# Substitutions in a three-helix minibinder against the ribonuclease P protein component

## The starting design and how it sits

The target is the ribonuclease P protein component, possibly one domain of it; it is the protein partner in the RNA-containing enzyme that trims precursor tRNAs. Structures and outcomes alike are computed, not measured, so every binding effect below is a prediction.

Target sequence: MDRLRQRADFLAVADGVRANSPAFVVQRRERGDQGPVRIGFTVTKKNGTATERNRIRRRLRELVKRLDPLTMRPHSDYVLVGRRDALSRDFQTMLDDLTTALRRLDRPQARPQPRRPSNAARPPAPTPGASRQPD

Starting binder sequence: HNNITRAEIIEYFTEVIISVIEGIQYFINGIGSPNVEVEVEEEFDDALEILTELREKLKDQDPELARIIDEIIELVKELLALILEIIRSQ

This is the structural model for those sequences.
């Protein structure tokens, strides 16, 4: 499992699908390549001071280290968006929440808001075929 | 208006030290790993974010300490640059 690095990739994942939990939001975007799962971590400034945001990010990184990688969809980018509740929430409870959120992302739901109308109620094909653009 | 307290200043430095130590730990343990560079950068960027926020909170309240924090920021950047140079040379 690789790390998401580029701001444009974080923005692209934010336009994807999401599942909410008390301590974080899980965002996912399927890429259309054959690359590995990538994961990123972010905490918005409204969730605390720089020290509190750092503690949240650290707890989320540890959470993912304990996750079974088979719970994630291949060739996809994920972002965990930390919330203030992550400062104190029981670690095993957060791990269960993450597992539940990942399962919810795999249920049929509204697709990312594409720039074109789409009736894609099914999981998309792994290769969309379009030129990739960082946004 | 809302001055930062001495206890809060210590909390900021404590979190900086933790992030720098974790970054160094990633470097020592992760030589040859594909993620080592980004893991080190994340911890050092976290430390720099905390220092930058602390400097901004102190610039009117205690300009002398804010200037010392600027020096610490530069030292942390220099350490990161050295670590990244070593990682990239391998």
């Amino acid at each position: 499992m690789d790390r998401l690095r580029q701001r444009a990739d974080f923005l692209a994942v934010a336009d994807g699908v999401r599942a909410n939990s008390p301590a974080f939001v899980v965002q996912r975007r399927e890429r259309g390549d054959q690359g590995p799962v990538r994961i990123g971590f972010t905490v918005t400034k409204k969730n605390g001071t720089a020290t509190e945001r750092n503690r949240i990010r650290r707890r989320l990184r540890e959470l993912v280290k304990r996750l079974d990688p088979l719970t994630m969809r291949p060739h996809s980018d994920y972002v965990l968006v930390g919330r203030r509740d992550a400062l104190s929430r029981d670690f095993q409870t957060m791990l269960d929440d993450l597992t539940t959120a990942l399962r919810r992302l795999d249920r049929p739901q509204a697709r990312p808001q594409p720039r074109r109308p789409s009736n894609a109620a099914r999981p998309p094909a792994p290769t969309p075929g379009a030129s990739r653009q960082p946004d | 208006h809302n001055n930062i307290t001495r206890a809060e200043i210590i909390e900021y430095f404590t979190e900086v030290i933790i992030s720098v130590i974790e970054g160094i730990q990633y470097f020592i343990n992760g030589i040859g790993s594909p993620n080592v560079e980004v893991e080190v950068e994340e911890e050092f960027d976290d430390a720099l974010e905390i220092l930058t926020e602390l400097r901004e909170k102190l610039k009117d309240q205690d300009p002398e300490l804010a200037r010392i924090i600027d020096e610490i920021i530069e030292l942390v950047k220099e350490l990161l640059a050295l670590i990244l140079e070593i990682i990239r040379s391998q």

The binder is a 90-residue minibinder. Its helices 1 and 2 face a strongly basic part of the target: helical residues A50 to K65, including R53, R55, R57, R58 and R61, plus loop residues M1, R3, R5 and T49. Binder helix 3 makes no steady contact.

On helix 1, E11 and E15 pair with target R55, Y12 packs on T51, S19 hydrogen-bonds to N54 and R58, and Y26 hydrogen-bonds to K65. On helix 2, E39, E42, E43, D46, E49 and E53 form salt bridges with target arginines, while V38 packs on R3 and R5, and I50 packs on A50, T51 and N54. The interface is thus mostly binder acid against target base, with a few packing contacts between.

## Round 1: I18→T and E39→T

I18, on helix 1, makes only slight contact with target R58. E39, on helix 2, forms a salt bridge with target R3. With both substitutions, this binder is predicted to grip the target about the same, and the working design stays as it was. T18 still touches R58 lightly, and T39 keeps only a faint contact with R3. One salt bridge at this edge is perhaps dispensable when so many other acids remain.

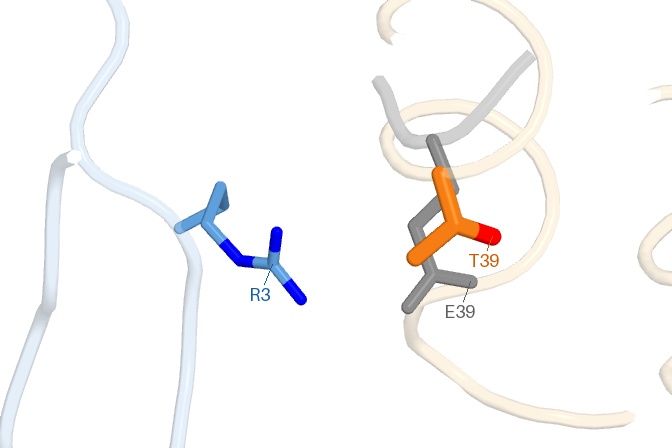
Close-up of E39→T near target R3, with the old side chain in gray, the new one in orange and the target residue in blue. The close-ups each come from a single predicted structure, whose polar contacts are dashed; some don't hold up in repeat predictions, and the text doesn't count them.

## Round 2: E15→W

E15 sits mid-helix 1, where it packs on target T51 and R55, hydrogen-bonds to N54 and forms a salt bridge with R55. Comment attached to E15→W: it seems to hurt binding, by prediction, and it is not carried forward. W15 still packs on T51 and R55 but loses the polar contacts, and the neighbouring E11 loses its own contacts with both residues. The likely cost is lost charge pairing with R55.

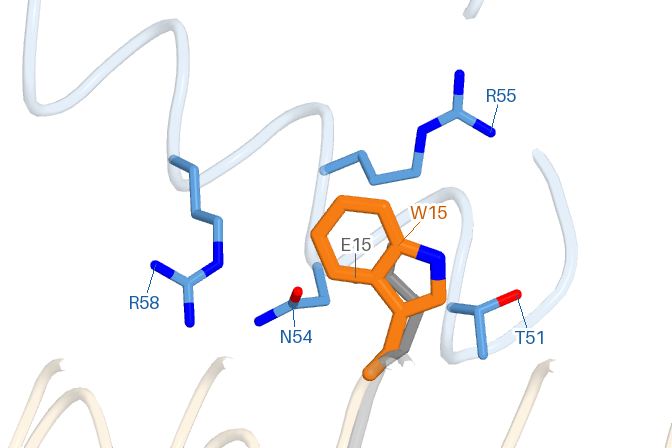
Close-up of E15→W with target residues T51, N54, R55 and R58.

## Round 3: E42→D

E42, on helix 2, packs on target R3 and forms salt bridges with R3 and R61. When E42→D is introduced into the working design, predicted binding declines, so E42 stays. D42 keeps both salt bridges and adds one with R5, so its own contacts do not explain the result. Losses appear elsewhere: E11 no longer pairs with R55, E15 no longer packs on it, and N35 drops its hydrogen bond to the backbone of M1. The shorter acid may suit a slightly different, less favorable placement.

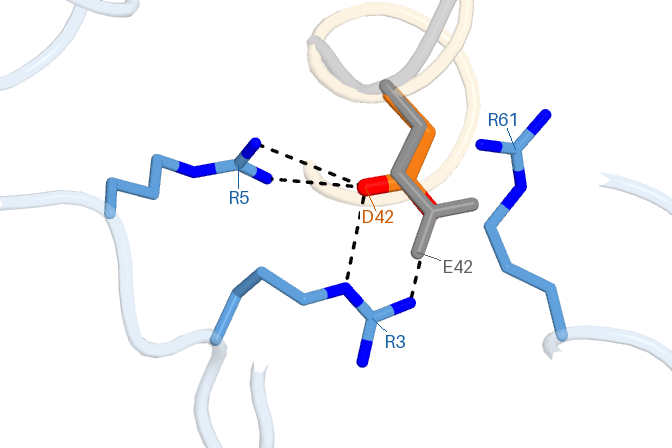
Close-up of E42→D with target residues R3, R5 and R61.

## Round 4: Y12→I and E22→W

Y12, on helix 1, packs on target T51; E22, further along the same helix, only grazes R58. The pair of substitutions yields a binder that, compared to the working design, is predicted to grip the target less firmly, and neither is kept. I12 has only a slight contact with T51, W22 still grazes R58, and E11 loses its contacts with T51 and R55. Losing the aromatic ring at 12 may matter, but the two changes cannot be separated here.

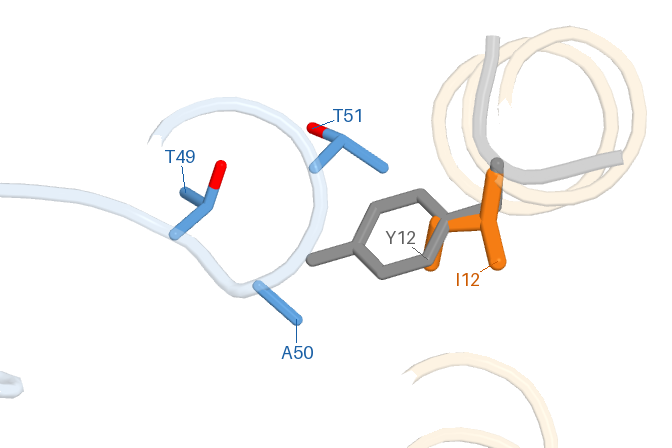
Close-up of Y12→I with target residues T49, A50 and T51.

## Round 5: Y12→Q

The same tyrosine, packed on target T51, is now replaced alone. Y12→Q may render the binder, relative to the working design, far less potent at binding the target, according to the model; Y12 remains. No reliable placement emerges for the variant, so its contacts cannot be read. A plausible reason is that glutamine is polar and lacks the aromatic surface that tyrosine lays against T51.

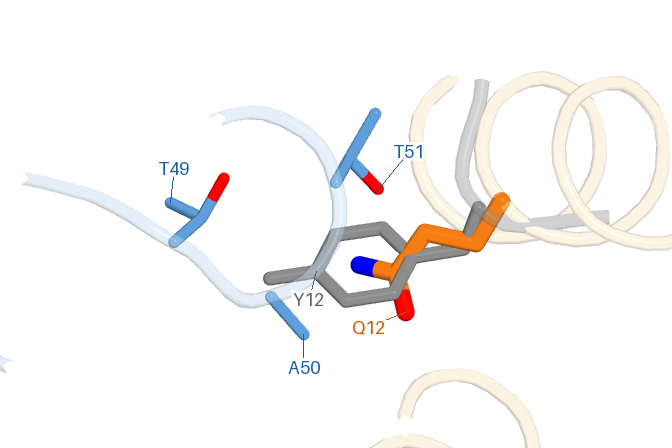
Close-up of Y12→Q with target residues T49, A50 and T51.

## Round 6: S19→N

S19 lies on helix 1 and hydrogen-bonds to target N54 and R58. For S19→N, the predicted affinity flag reads up, and the substitution is carried forward into a new working design. N19 hydrogen-bonds to the same two residues, while D46 stops packing on N54 and I50 stops packing on T51. The listed contacts therefore do not show a gain; the larger polar side chain may simply fill this spot better.

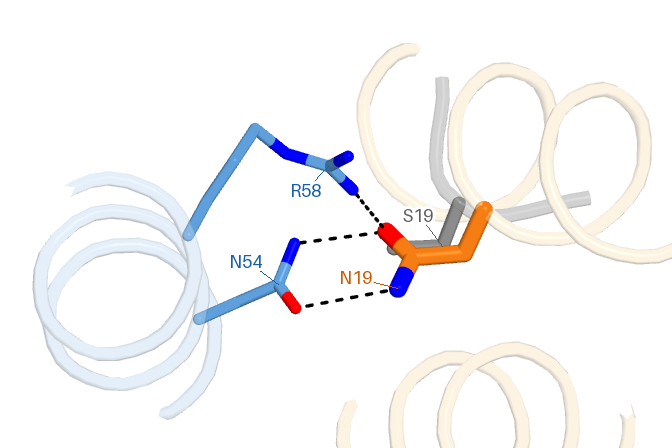
Close-up of S19→N with target residues N54 and R58.

## Round 7: E42→K

In the working design, E42 packs on target R3 and R61 and forms salt bridges with both. With E42→K, this binder is predicted to grip the target about the same, and E42 is retained. K42 packs on R3 but has no salt bridge, and Y26 loses its hydrogen bond to K65. In partial exchange, E22 forms a salt bridge with R61 and E11 packs on R55. These gains may offset the placing of a positive charge among arginines.

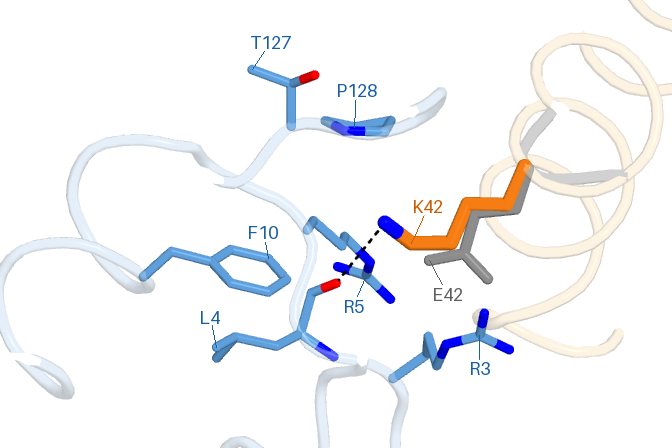
Close-up of E42→K with target residues R3, L4, R5, F10, T127 and P128.

## Round 8: E43→D

E43, next along helix 2, forms a salt bridge with target R61. Comment attached to E43→D: it seems to hurt binding in the model, and the working design is unchanged. D43 only brushes R58 and R61, and N19 loses its hydrogen bonds to N54 and R58, although E22 gains a salt bridge with R58 and D46 packs on N54. Aspartate carries the same charge on a shorter side chain, which probably falls short here.

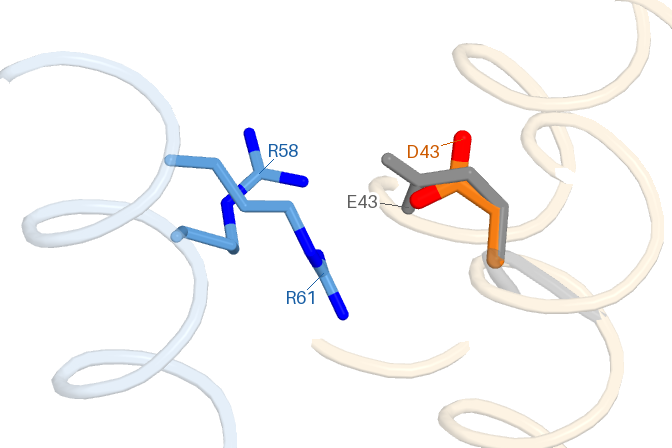
Close-up of E43→D with target residues R58 and R61.

## Round 9: N19→M

N19 hydrogen-bonds to target N54 and R58. When N19→M is introduced into the working design, predicted binding declines sharply, and N19 stays. The variant has no placement trustworthy enough to describe. Methionine cannot make the side-chain hydrogen bonds that asparagine can, a likely handicap between two polar partners.

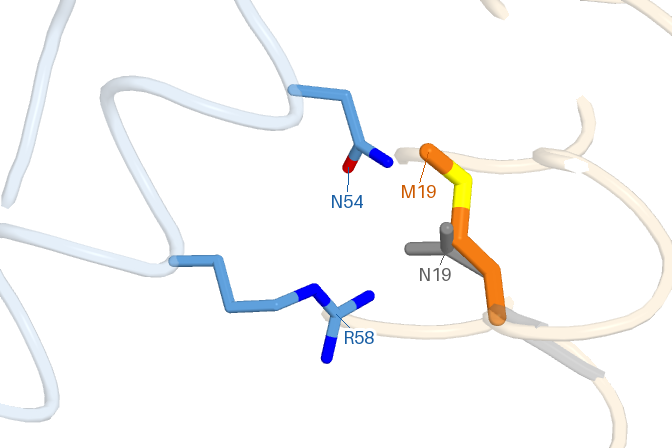
Close-up of N19→M with target residues N54 and R58.

## Round 10: N19→Y and E42→Y

Here N19, bonded to target N54 and R58, changes together with E42, which packs on and pairs with R3 and R61. The double substitution yields a binder that, compared to the working design, is predicted to grip the target far less firmly, and both residues revert. Again the model settles on no dependable placement. Removing an acid from among arginines and putting a bulky ring at 19 could each contribute; this round cannot divide the blame.

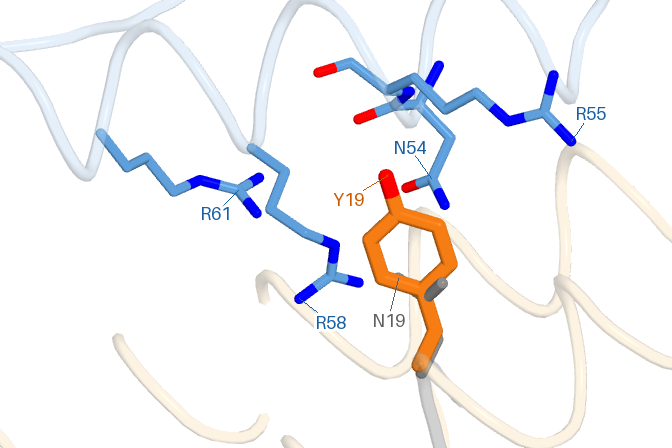
Close-up of N19→Y with target residues N54, R55, R58 and R61.

## Round 11: Y12→N

Y12 still packs on target T51. Y12→N may render the binder, relative to the working design, less potent at binding the target, by prediction, so the tyrosine is kept. N12 also packs on T51, and I50 gains packing there, so the contact list does not account for the drop. The loss of the aromatic ring is a reasonable suspect.

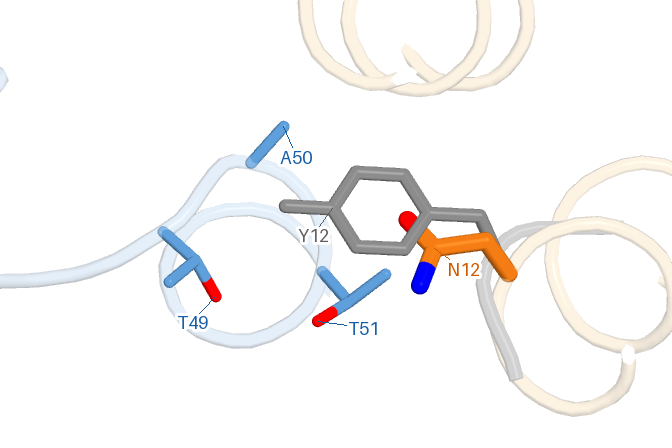
Close-up of Y12→N with target residues T49, A50 and T51.

## Round 12: E11→R

E11, near the start of helix 1's contact face, forms a salt bridge with target R55. For E11→R, the predicted affinity flag reads down, and the substitution is discarded. R11 only grazes T51, and E15 stops packing on R55. New contacts arise elsewhere, including a salt bridge between E39 and K65, but apparently do not compensate. Reversing the charge beside an arginine probably creates repulsion.

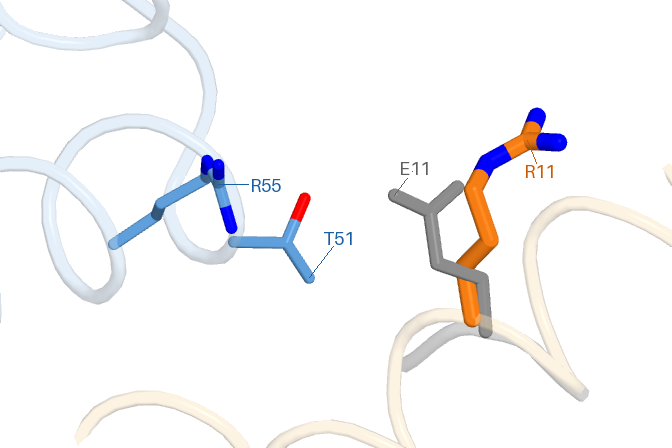
Close-up of E11→R with target residues T51 and R55.

## Round 13: Y26→H and D46→E

Y26, on helix 1, hydrogen-bonds to target K65. D46, on helix 2, forms salt bridges with R57 and R61. With both substitutions, this binder is predicted to grip the target about the same, and neither is adopted. H26 has no steady contact, while E46 keeps both salt bridges and adds packing on R57. Keeping the negative charge at 46 may help hold binding level, though the two effects are not isolated.

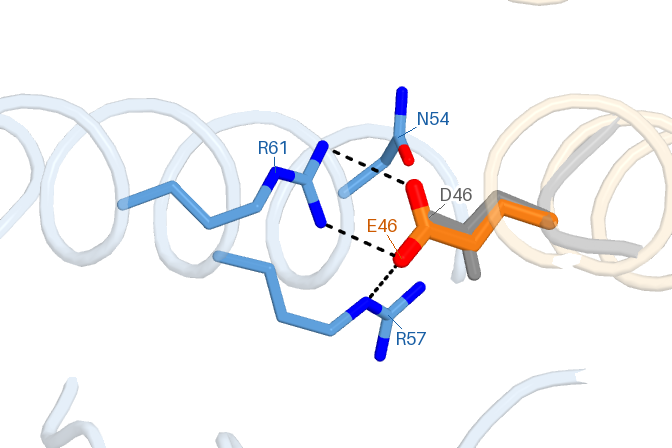
Close-up of D46→E with target residues N54, R57 and R61.

## Round 14: E41→L

E41, on helix 2, forms a salt bridge with target R5. Comment attached to E41→L: it seems to hurt binding, as modelled, and E41 is retained. L41 has only a slight contact with target G129. A neutral, greasy side chain cannot replace the charge pairing with R5, which is the likely reason.

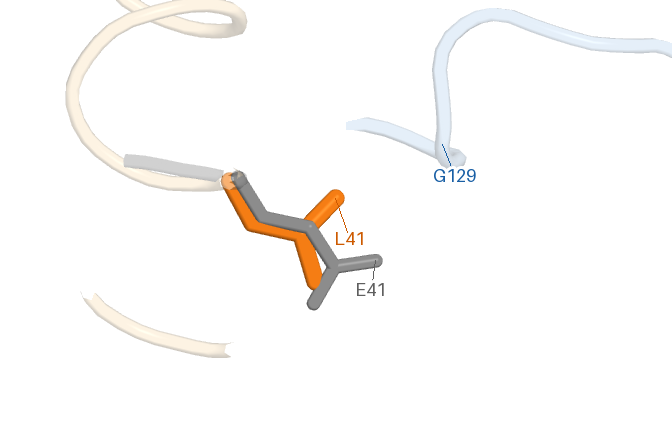
Close-up of E41→L with target residue G129.

## Round 15: E15→W and E78→Q

E15 packs on target T51 and R55, hydrogen-bonds to N54 and pairs with R55; E78, on helix 3, has no steady target contact. When both substitutions are introduced into the working design, predicted binding improves, and the pair defines a new working design. W15 packs on T51 and R55, and Q78 remains out of contact. E22 gains a salt bridge with R58, E39 gains one with K65, and D46 packs on N54, while E11 loses its bridge to R55 and N19 its bond to N54.

E15→W looked unfavorable in round 2, before S19→N was present. The improvement may depend on that altered background, on E78→Q, or on both.

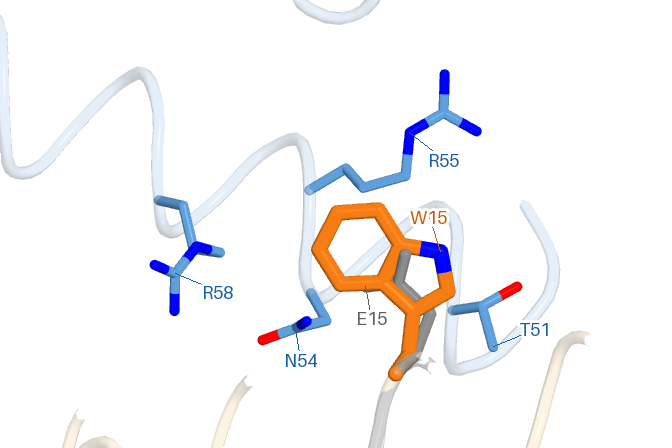
Close-up of E15→W with target residues T51, N54, R55 and R58.

## Round 16: E42→A and L80→V

E42 packs on and pairs with target R3 and R61; L80, on helix 3, has no steady target contact. The two substitutions yield a binder that, compared to the working design, is predicted to grip the target less firmly, and both are dropped. A42 packs only on R61, V80 stays out of contact, and N19 regains its bond to N54. Loss of the acid is a plausible cause, but L80→V may contribute.

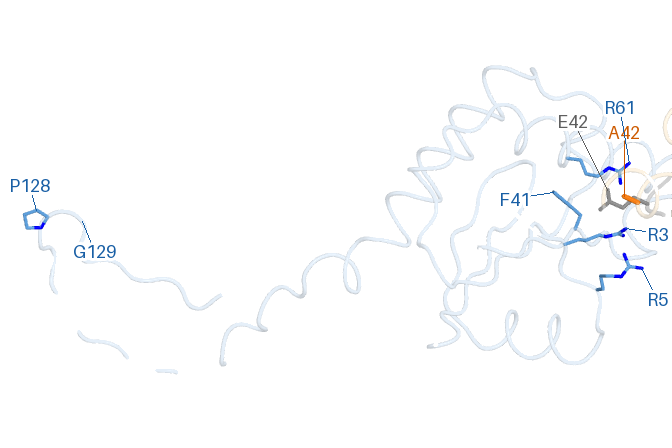
Close-up of E42→A with target residues R3, R5, F41, R61, P128 and G129.

## Round 17: E22→D

E22, on helix 1, now forms a salt bridge with target R58. E22→D may render the binder, relative to the working design, equally potent at binding the target, by prediction, and E22 is left in place. D22 keeps the salt bridge, and E53 newly packs on T49. Either acid appears able to serve here.

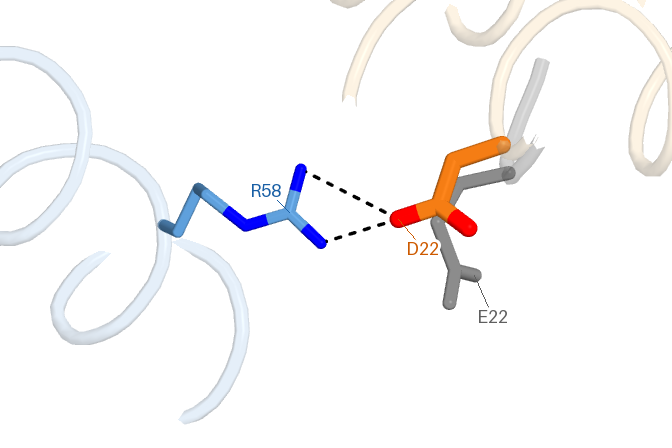
Close-up of E22→D with target residue R58.

## Round 18: I17→R

I17, on helix 1, has no steady contact with the target. For I17→R, the predicted affinity flag reads down, and the working design stands. R17 makes no steady contact either, so the interface does not explain the result. An effect within the binder itself is possible, since a greasy residue becomes a charged one.

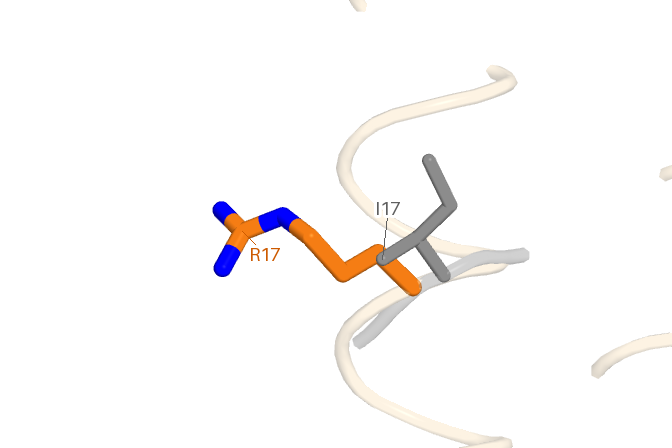
Close-up of I17→R, with no target residue close enough to be drawn.

## The resulting design

The best design overall is the one from round 15. It carries S19→N, E15→W and E78→Q, and is predicted to bind far better than the starting design.

Final binder sequence: HNNITRAEIIEYFTWVIINVIEGIQYFINGIGSPNVEVEVEEEFDDALEILTELREKLKDQDPELARIIDEIIELVKQLLALILEIIRSQ

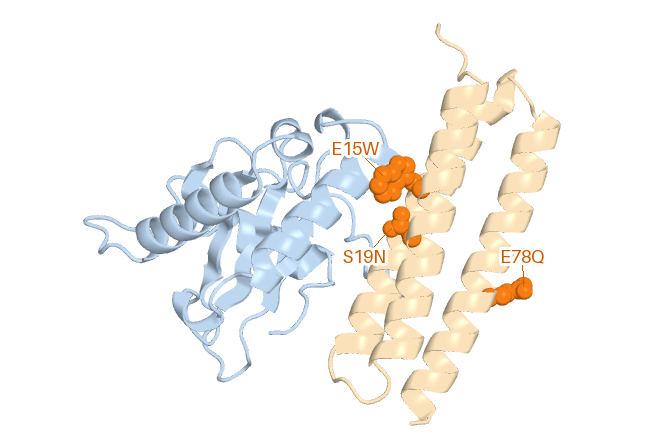
The whole final complex, with the target in pale blue, the binder in pale orange and the side chains that differ from the start as orange spheres.

## What this target wants from a binder

The predictions favor an acidic face on helix 2 to meet the target's arginines. Glutamate is the better-supported choice at 41 and 43, where leucine and aspartate respectively look worse. At 42, glutamate is never bettered: aspartate looks worse, lysine looks neutral, and alanine and tyrosine do poorly only alongside other changes. Position 46 appears to accept either acid, though glutamate was tried there only with Y26→H. E49 and E53 also pair with R53, but remain untested.

On helix 1, the predictions favor tyrosine at 12, against T51; glutamine and asparagine both look worse, and isoleucine does so in a paired change. Position 19 favors a compact polar side chain, asparagine over serine, and methionine is strongly disfavored. An acid suits position 22, and arginine at 11 is best avoided. Tryptophan at 15 is favored only in the later background and together with E78→Q, so it is a conditional lesson.

In general, the predictions advise against giving up acids that face arginines, though E39→T and E42→K show that some losses are tolerated. They also advise caution away from the interface, as I17→R shows.